# A helical minibinder against a PAS domain protein

The starting design was a 94-residue minibinder that lay with its first helix along a PAS domain-containing protein from the Rhizobium/Agrobacterium group. All structures and binding effects described here were predicted by computer, not measured at the bench.

Target sequence: MVDSGVMMTDSSLRQRYVDMRSGGFYAWDVIANVFWADEVFAGIMGFSPSELNEGLPAERMMSIIHEDDAPHVAEAINNSIFAGEPFEMVYRVKRGDLYVTVTEIGKCYRYKDGVATLFSGVVFESGRSDGAAIASNANLPETGRSS

Starting binder: SGESVEEIFRRMLRRQARQMGRTAIKKNSERNGFSLSDEIEERLVDYGMRAVDEFLDENPDATAEEAHEHFKREVLPSGDRETHIELAEKAPAR

Co-folded model of the target and the binder:
């Protein structure tokens, strides 16, 4: 007798792990205000890889965030920098003509004299913000039951 | 709160510059073999933050590093104890 519930209790953890492994990584020099990221991050967030490799100010990252989400993201970043708590947020970014939902997990990894100097983490796509509003769309395939 | 992204980043940057400035003052005092009372030190920080605030008003895209350079120009050209006490006494009210 196989308890399929045991296998299913791990499914959300496995999906979170897979999503994070597929995520883009970034680093932010908080004092110099230079943000770098890899090609996976560029694809998720809609930047060219070259501009992210050369470095961008954090304001450029904020500029693509949905206007209703951006102040909340900025405040959470501020709190993480000064309180030292891990940052974890779900928010919407504009990629082309669509908003996509991303999850970001990060924190400060380096301090100098009590001042945060390096913030780093991962971002991964976790859904479409406008797609959530059409969850009853009859054209969407059923999840998990194709066989 | 109800702050815009720009206002939040300004508040964050100001706080970073204040912390960096305080650290620079402490390191200068240690390097030169003296100490300041906490009150004088905070007033000296307030004095230096005046220059930072003026700079940020004119440069909304400034970095904490750039703001800190303005702090240092205002406070540290002369790093002796007597000058630091004099500058602290010039700090704005509050």
């Amino acid at each position: 007798m196989v308890d399929s519930g045991v296998m299913m209790t791990d499914s959300s953890l496995r999906q979170r792990y897979v999503d994070m492994r597929s995520g883009g990584f970034y680093a932010w020099d908080v004092i110099a205000n230079v943000f770098w990221a890899d090609e996976v991050f560029a694809g998720i967030m809609g930047f060219s890889p070259s501009e992210l490799n050369e470095g961008l100010p954090a304001e450029r990252m904020m500029s693509i965030i949905h206007e209703d989400d951006a102040p909340h993201v900025a405040e959470a970043i501020n709190n993480s920098i000064f309180a030292g708590e891990p940052f974890e947020m779900v928010y919407r970014v504009k990629r082309g003509d669509l908003y996509v939902t991303v999850t970001e997990i990060g924190k400060c990894y380096r301090y100098k004299d009590g001042v945060a100097t390096l913030f780093s983490g991962v971002v991964f796509e976790s859904g479409r913000s406008d797609g959530a509003a059409i969850a009853s769309n009859a054209n969407l395939p059923e999840t998990g039951r194709s066989s | 709160s109800g702050e815009s992204v720009e206002e939040i980043f300004r508040r964050m940057l100001r706080r970073q510059a204040r912390q960096m400035g305080r650290t620079a003052i402490k390191k200068n005092s240690e390097r030169n073999g003296f100490s300041l009372s906490d009150e004088i030190e905070e007033r000296l920080v307030d004095y230096g933050m005046r220059a930072v605030d003026e700079f940020l008003d004119e440069n909304p895209d400034a970095t904490a590093e750039e703001a800190h350079e303005h702090f240092k120009r205002e406070v540290l050209p002369s790093g002796d104890r007597e000058t630091h006490i004099e500058l602290a006494e010039k700090a704005p009210a509050r």

Early in binder helix 1, Val5, Ile8 and Phe9 covered a helical patch of the target around Met62, Pro71 and Ala74, while binder Arg11 paired with target Glu75. The middle of the helix surrounded target Phe82, and farther along, binder Thr23 and Lys27 met target Asp113. Binder Ala64 and Glu65, at the start of helix 3, rested against the target loop carrying Ile31.

Each variant was made from the current lead, meaning the best design so far, and compared with it.

## The patch around target Met62 and Ala74

F9P scored far below the starting design. Binder Phe9 had packed against target Ala58, Glu59, Met62 and Ala74, whereas the proline variant could not be placed reliably. Proline lacks both the aromatic ring and the backbone NH that a helix uses for hydrogen bonding, so it may have damaged packing and helix together.

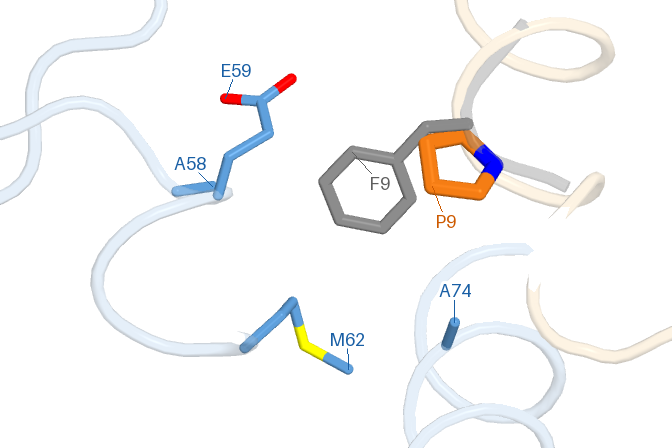
F9P laid onto the earlier pose, with the old side chain gray, the new one orange, and target Ala58, Glu59, Met62 and Ala74 blue. These views use one predicted model apiece and draw its polar contacts as dashes; a bond that most other predictions lack is treated as absent in the text.

With V5F, predicted affinity decreased sharply. Binder Val5 had fitted against target Met62, Ala70, Pro71 and Ala74, and phenylalanine left the binding mode uncertain. Both side chains are hydrophobic, which suggested that the ring was too large for the site.

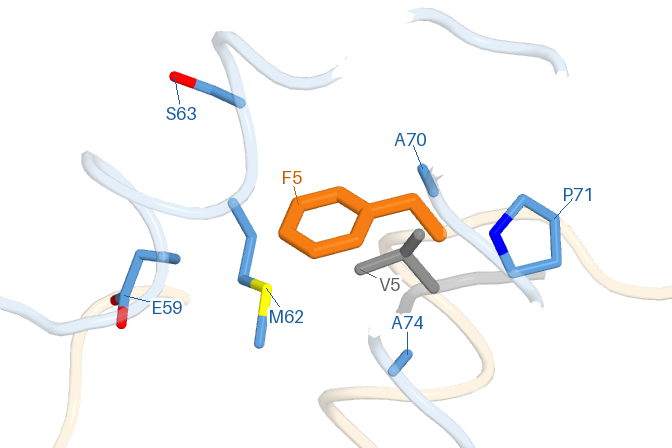
V5F beside target Met62, Ala70, Pro71 and Ala74.

The I8Y swap made the modelled interaction much weaker. Binder Ile8 had lain across target Pro71, Ala74 and Glu75, but no dependable complex emerged with tyrosine. A long ring with a polar tip probably suited this helical surface less well than a compact aliphatic group.

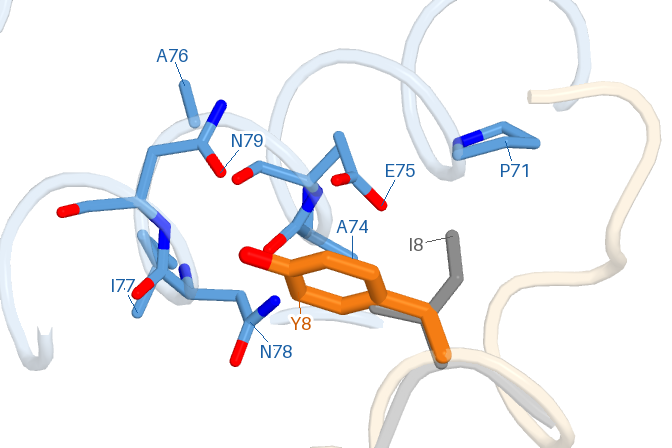
I8Y laid onto the earlier pose, near target Pro71, Ala74, Glu75 and Asn78.

## The acidic target residues Glu75 and Asp113

R11V was computed to be highly unfavorable. The salt bridge from binder Arg11 to target Glu75 was impossible for a short, neutral valine, and the binder's position became uncertain. Arginine may also have offset the repulsion between that glutamate and nearby binder Glu3.

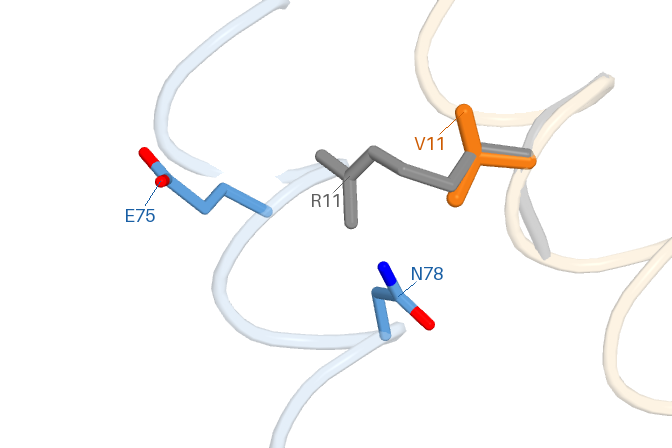
R11V opposite target Glu75 and Asn78.

Farther along helix 1, K27L brought a large decrease in predicted affinity. Binder Lys27 had formed a salt bridge with target Asp113, and the leucine variant found no convincing placement. A nonpolar side chain apparently could not replace the charge pair. The starting design remained the current lead.

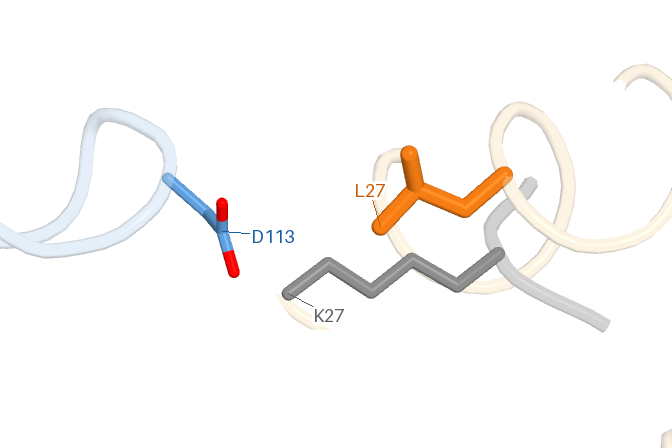
K27L next to target Asp113.

## Binder helices 2 and 3 and the target's Ile31 loop

R50A, in binder helix 2, scored far above the starting design and became the current lead. Neither arginine nor alanine made a steady contact with the target here, so the contacts did not explain the gain. Alanine favors helices, and an effect on the binder's own fold was one possibility.

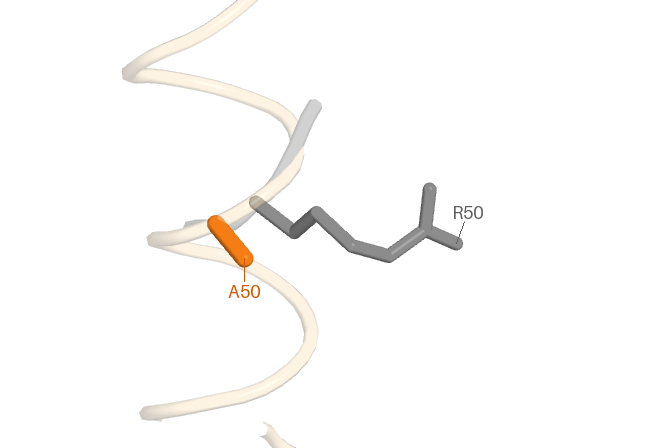
R50A, with no target residue close enough to be drawn.

Adding A64L increased predicted affinity, and R50A/A64L was carried forward. Binder Ala64 had touched target Ile31 and, in the R50A design, shared a backbone hydrogen bond with it. Leucine kept the packing without that bond, plausibly offering the isoleucine more hydrophobic surface.

Helix 1 adjusted too. Binder Gln16 gained packing against target Val115 and Ala116 and a hydrogen bond to the Ala116 backbone, while binder Met12 and Gln19 lost touch with target Trp28 and Phe82, respectively. The benefit could have arisen in either region.

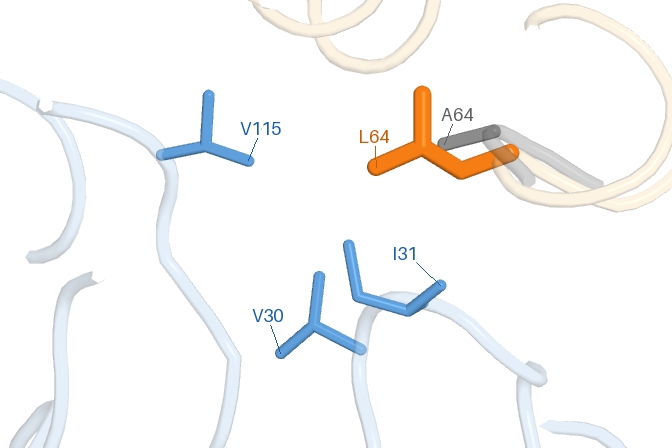
A64L among target Val30, Ile31 and Val115.

## Helix 1 from target Met62 to Phe82 and Ala116

The modelled interaction got weaker with F9L. Of the target residues that binder Phe9 had reached, leucine retained only Glu59, giving up Ala58, Met62 and Ala74. Binder Val5 also lost its contact with target Ala74. Since leucine is comfortable in a helix, this result suggested that the ring's reach mattered in its own right, whatever proline had done to the backbone.

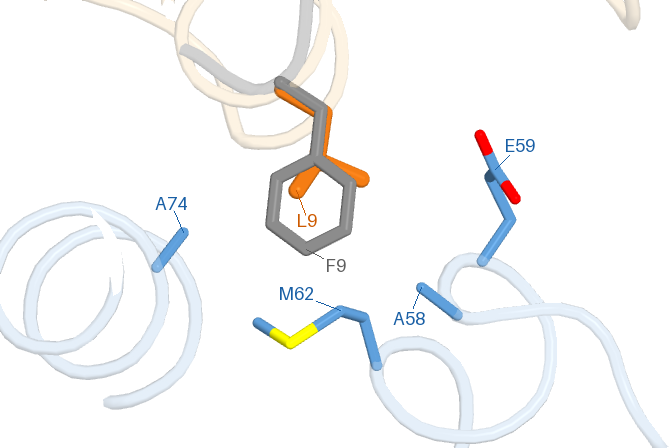
F9L facing target Ala58, Glu59, Met62 and Ala74.

M12F scored far below the current lead. Binder Met12 had packed against target Asn78 and Phe82, and phenylalanine added target Trp28, Val30 and Ile81. However, binder Val5 lost its packing with target Ala74, as did binder Gln16 with target Ala116. The rigid ring may have made its new contacts by shifting the helix, where flexible methionine had adapted to the space.

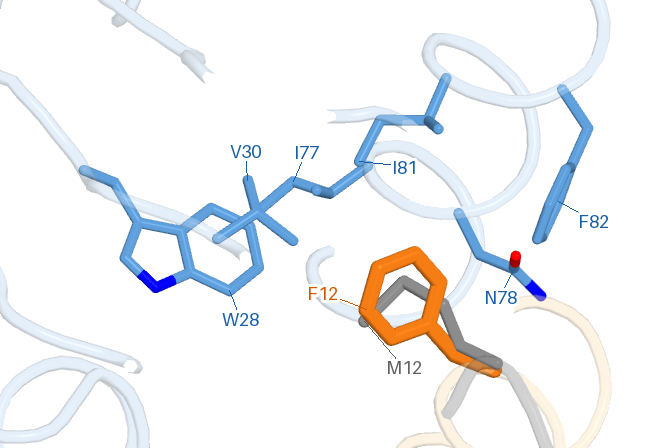
M12F amid target Trp28, Val30, Asn78, Ile81 and Phe82.

For Q16I, predicted affinity decreased steeply. Binder Gln16 had sat against target Phe82, Val115 and Ala116 while hydrogen bonding to the Ala116 backbone. Isoleucine has no side-chain amide to make that bond, a likely reason why the variant lacked a well-defined binding mode.

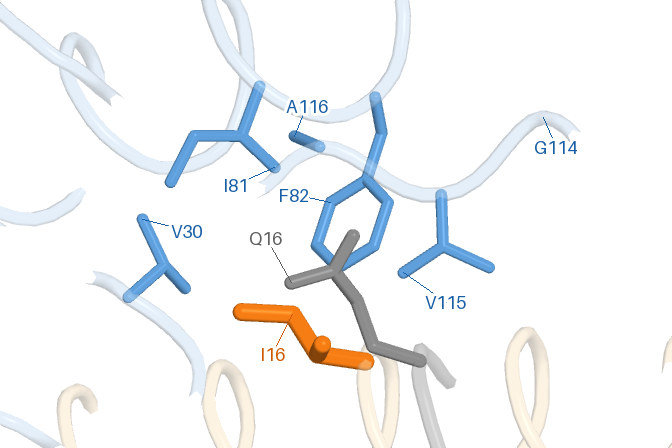
Q16I near target Phe82, Val115 and Ala116.

Q16V, at the same binder position, was computed to be very unfavorable. Again no trustworthy arrangement replaced glutamine's packing and hydrogen bond. Valine is smaller than isoleucine, so excess bulk alone seemed a poor explanation for the two results.

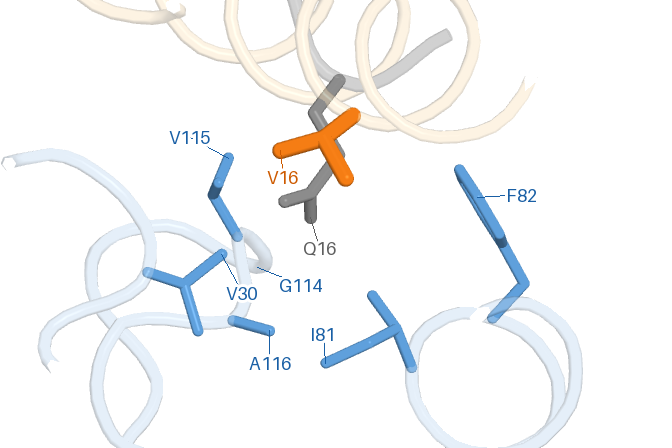
Q16V with target Phe82, Gly114, Val115 and Ala116.

The neighboring swap R15F left the modelled interaction far weaker. Binder Arg15 had leaned on target Phe82. The variant docked differently, with Phe15 against target Phe25, Tyr26, Ala27, Trp36, Ala37 and Asp38. An exposed aromatic ring may have favored a competing patch, so these contacts belonged to another pose and were not additions to the original interface.

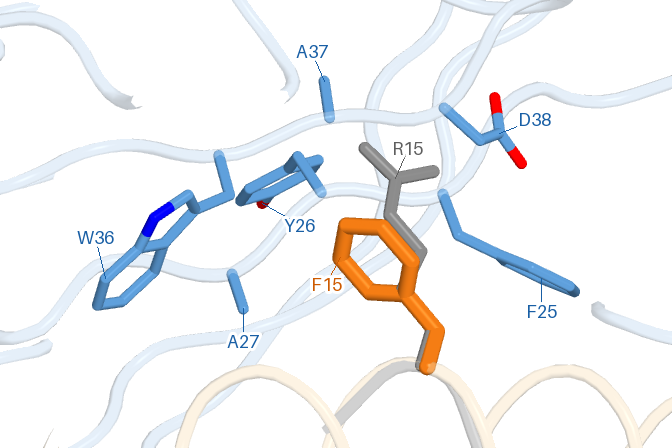
R15F with the old binder laid onto the new pose, beside target Phe25, Tyr26, Trp36 and Asp38.

R11H scored far below the current lead. The salt bridge from binder Arg11 to target Glu75 gave way to an uncertain pose. Histidine is polar, but it is shorter than arginine and mostly uncharged at neutral pH. Together with R11V, this pointed to a need for a positive charge on a long side chain.

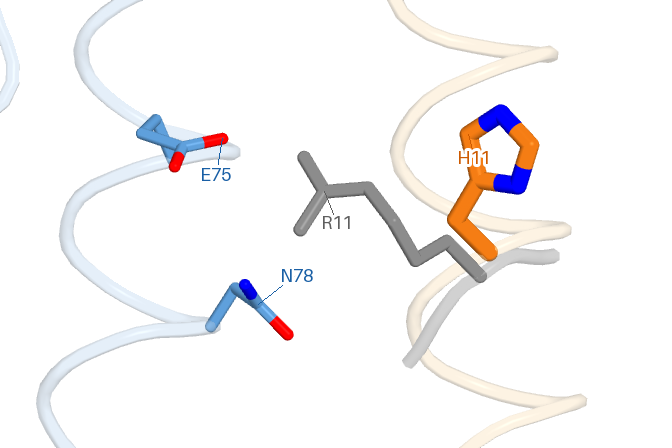
R11H across from target Glu75 and Asn78.

## The target loop at Ile31 and the stretch from Asp113 to Ala116

E65W left predicted affinity essentially unchanged and was not kept. In binder helix 3, tryptophan preserved both the packing against target Ile31 and the backbone hydrogen bond to it, although binder Phe9 lost contact with target Glu59. A bond between backbones needs no particular side chain, which probably explained the tolerance.

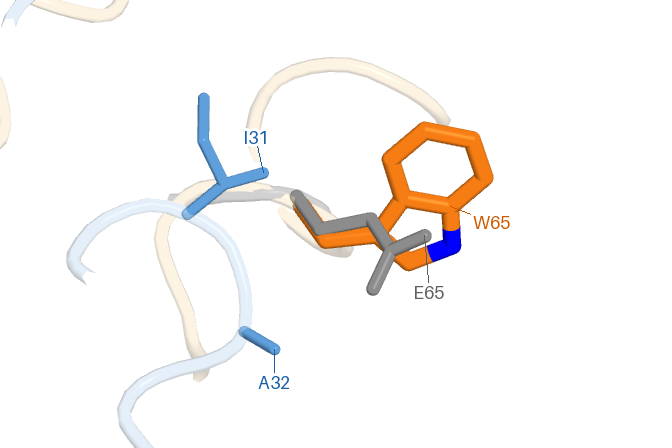
E65W alongside target Ile31 and Ala32.

With Q16T, the modelled interaction became much weaker. The contacts of binder Gln16 with target Phe82, Val115 and Ala116 were replaced by no reliable pose. Threonine can form hydrogen bonds but was probably too short to reach the target backbone. Like isoleucine and valine, it also branches at the beta carbon, so a cost to the helix could have contributed in all three variants.

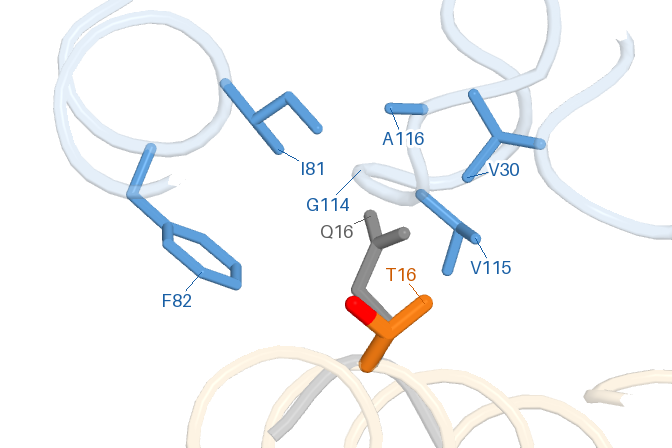
Q16T laid onto the earlier pose, near target Phe82, Val115 and Ala116.

T23V, in helix 1, was computed to be favorable and joined R50A/A64L in the current lead. Binder residue 23 packed against target Asp113 both before and after, so the contacts offered no clear reason. Valine has nearly the shape of threonine, with a methyl in place of the hydroxyl, and may have kept the fit while suiting the helix better.

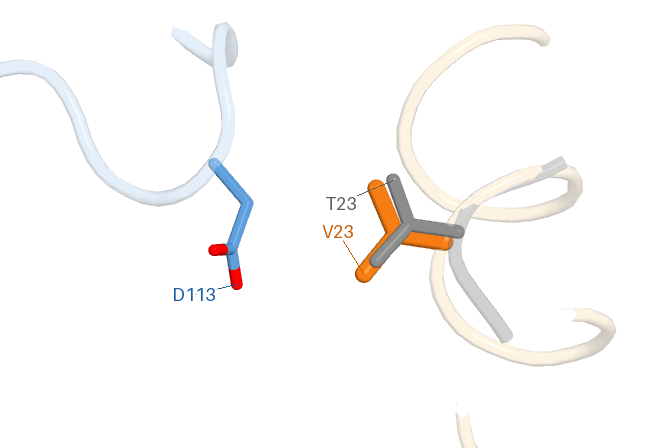
T23V beside target Asp113.

## Binder helix 4

H84L scored about level with the current lead and was not adopted. Neither histidine nor leucine at this binder position touched the target consistently, and the change in polarity seemed to matter little to the interface.

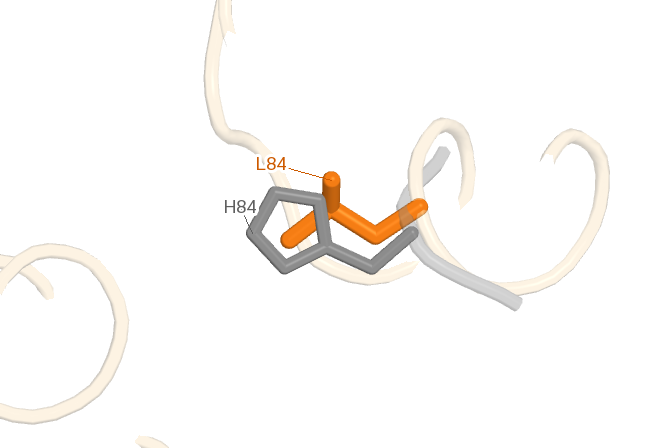
H84L, with no target residue near enough to be shown.

## What the predictions favored at this interface

The best design overall was T23V/R50A/A64L, which scored far above the start and had a confidently predicted interface.

Final binder: SGESVEEIFRRMLRRQARQMGRVAIKKNSERNGFSLSDEIEERLVDYGMAAVDEFLDENPDATLEEAHEHFKREVLPSGDRETHIELAEKAPAR

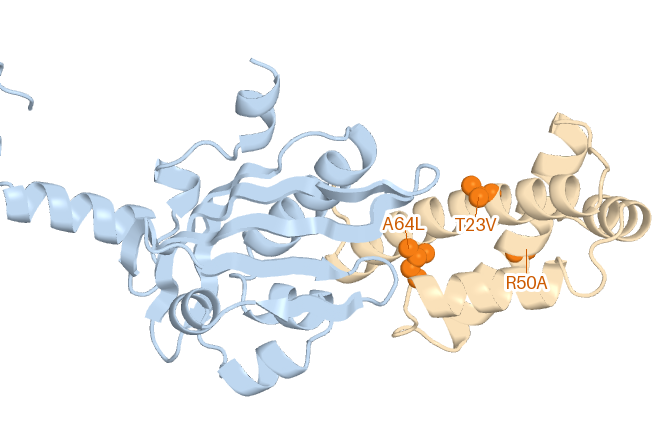
The final complex, with the target pale blue, the binder pale orange and the side chains changed from the start as orange spheres.

The predictions favored an interface carried by binder helix 1. Its hydrophobic face did best with compact Val5 and Ile8 and aromatic Phe9 on the target's Met62 and Ala74 patch, followed by flexible Met12 beside target Phe82. Long, positive side chains were preferred at binder positions 11 and 27, opposite target Glu75 and Asp113. So were binder Arg15 against target Phe82 and binder Gln16, whose amide reached the target's Ala116 backbone.

Predicted affinity also benefited from binder Leu64 against target Ile31, binder Val23 beside target Asp113, and binder Ala50 away from the contact surface. Binder positions 65 and 84 each tolerated the one swap tried.

The predictions argued against aromatic rings at binder positions 5, 8, 12 and 15, proline or leucine at 9, beta-branched residues at 16, and the removal of either salt bridge.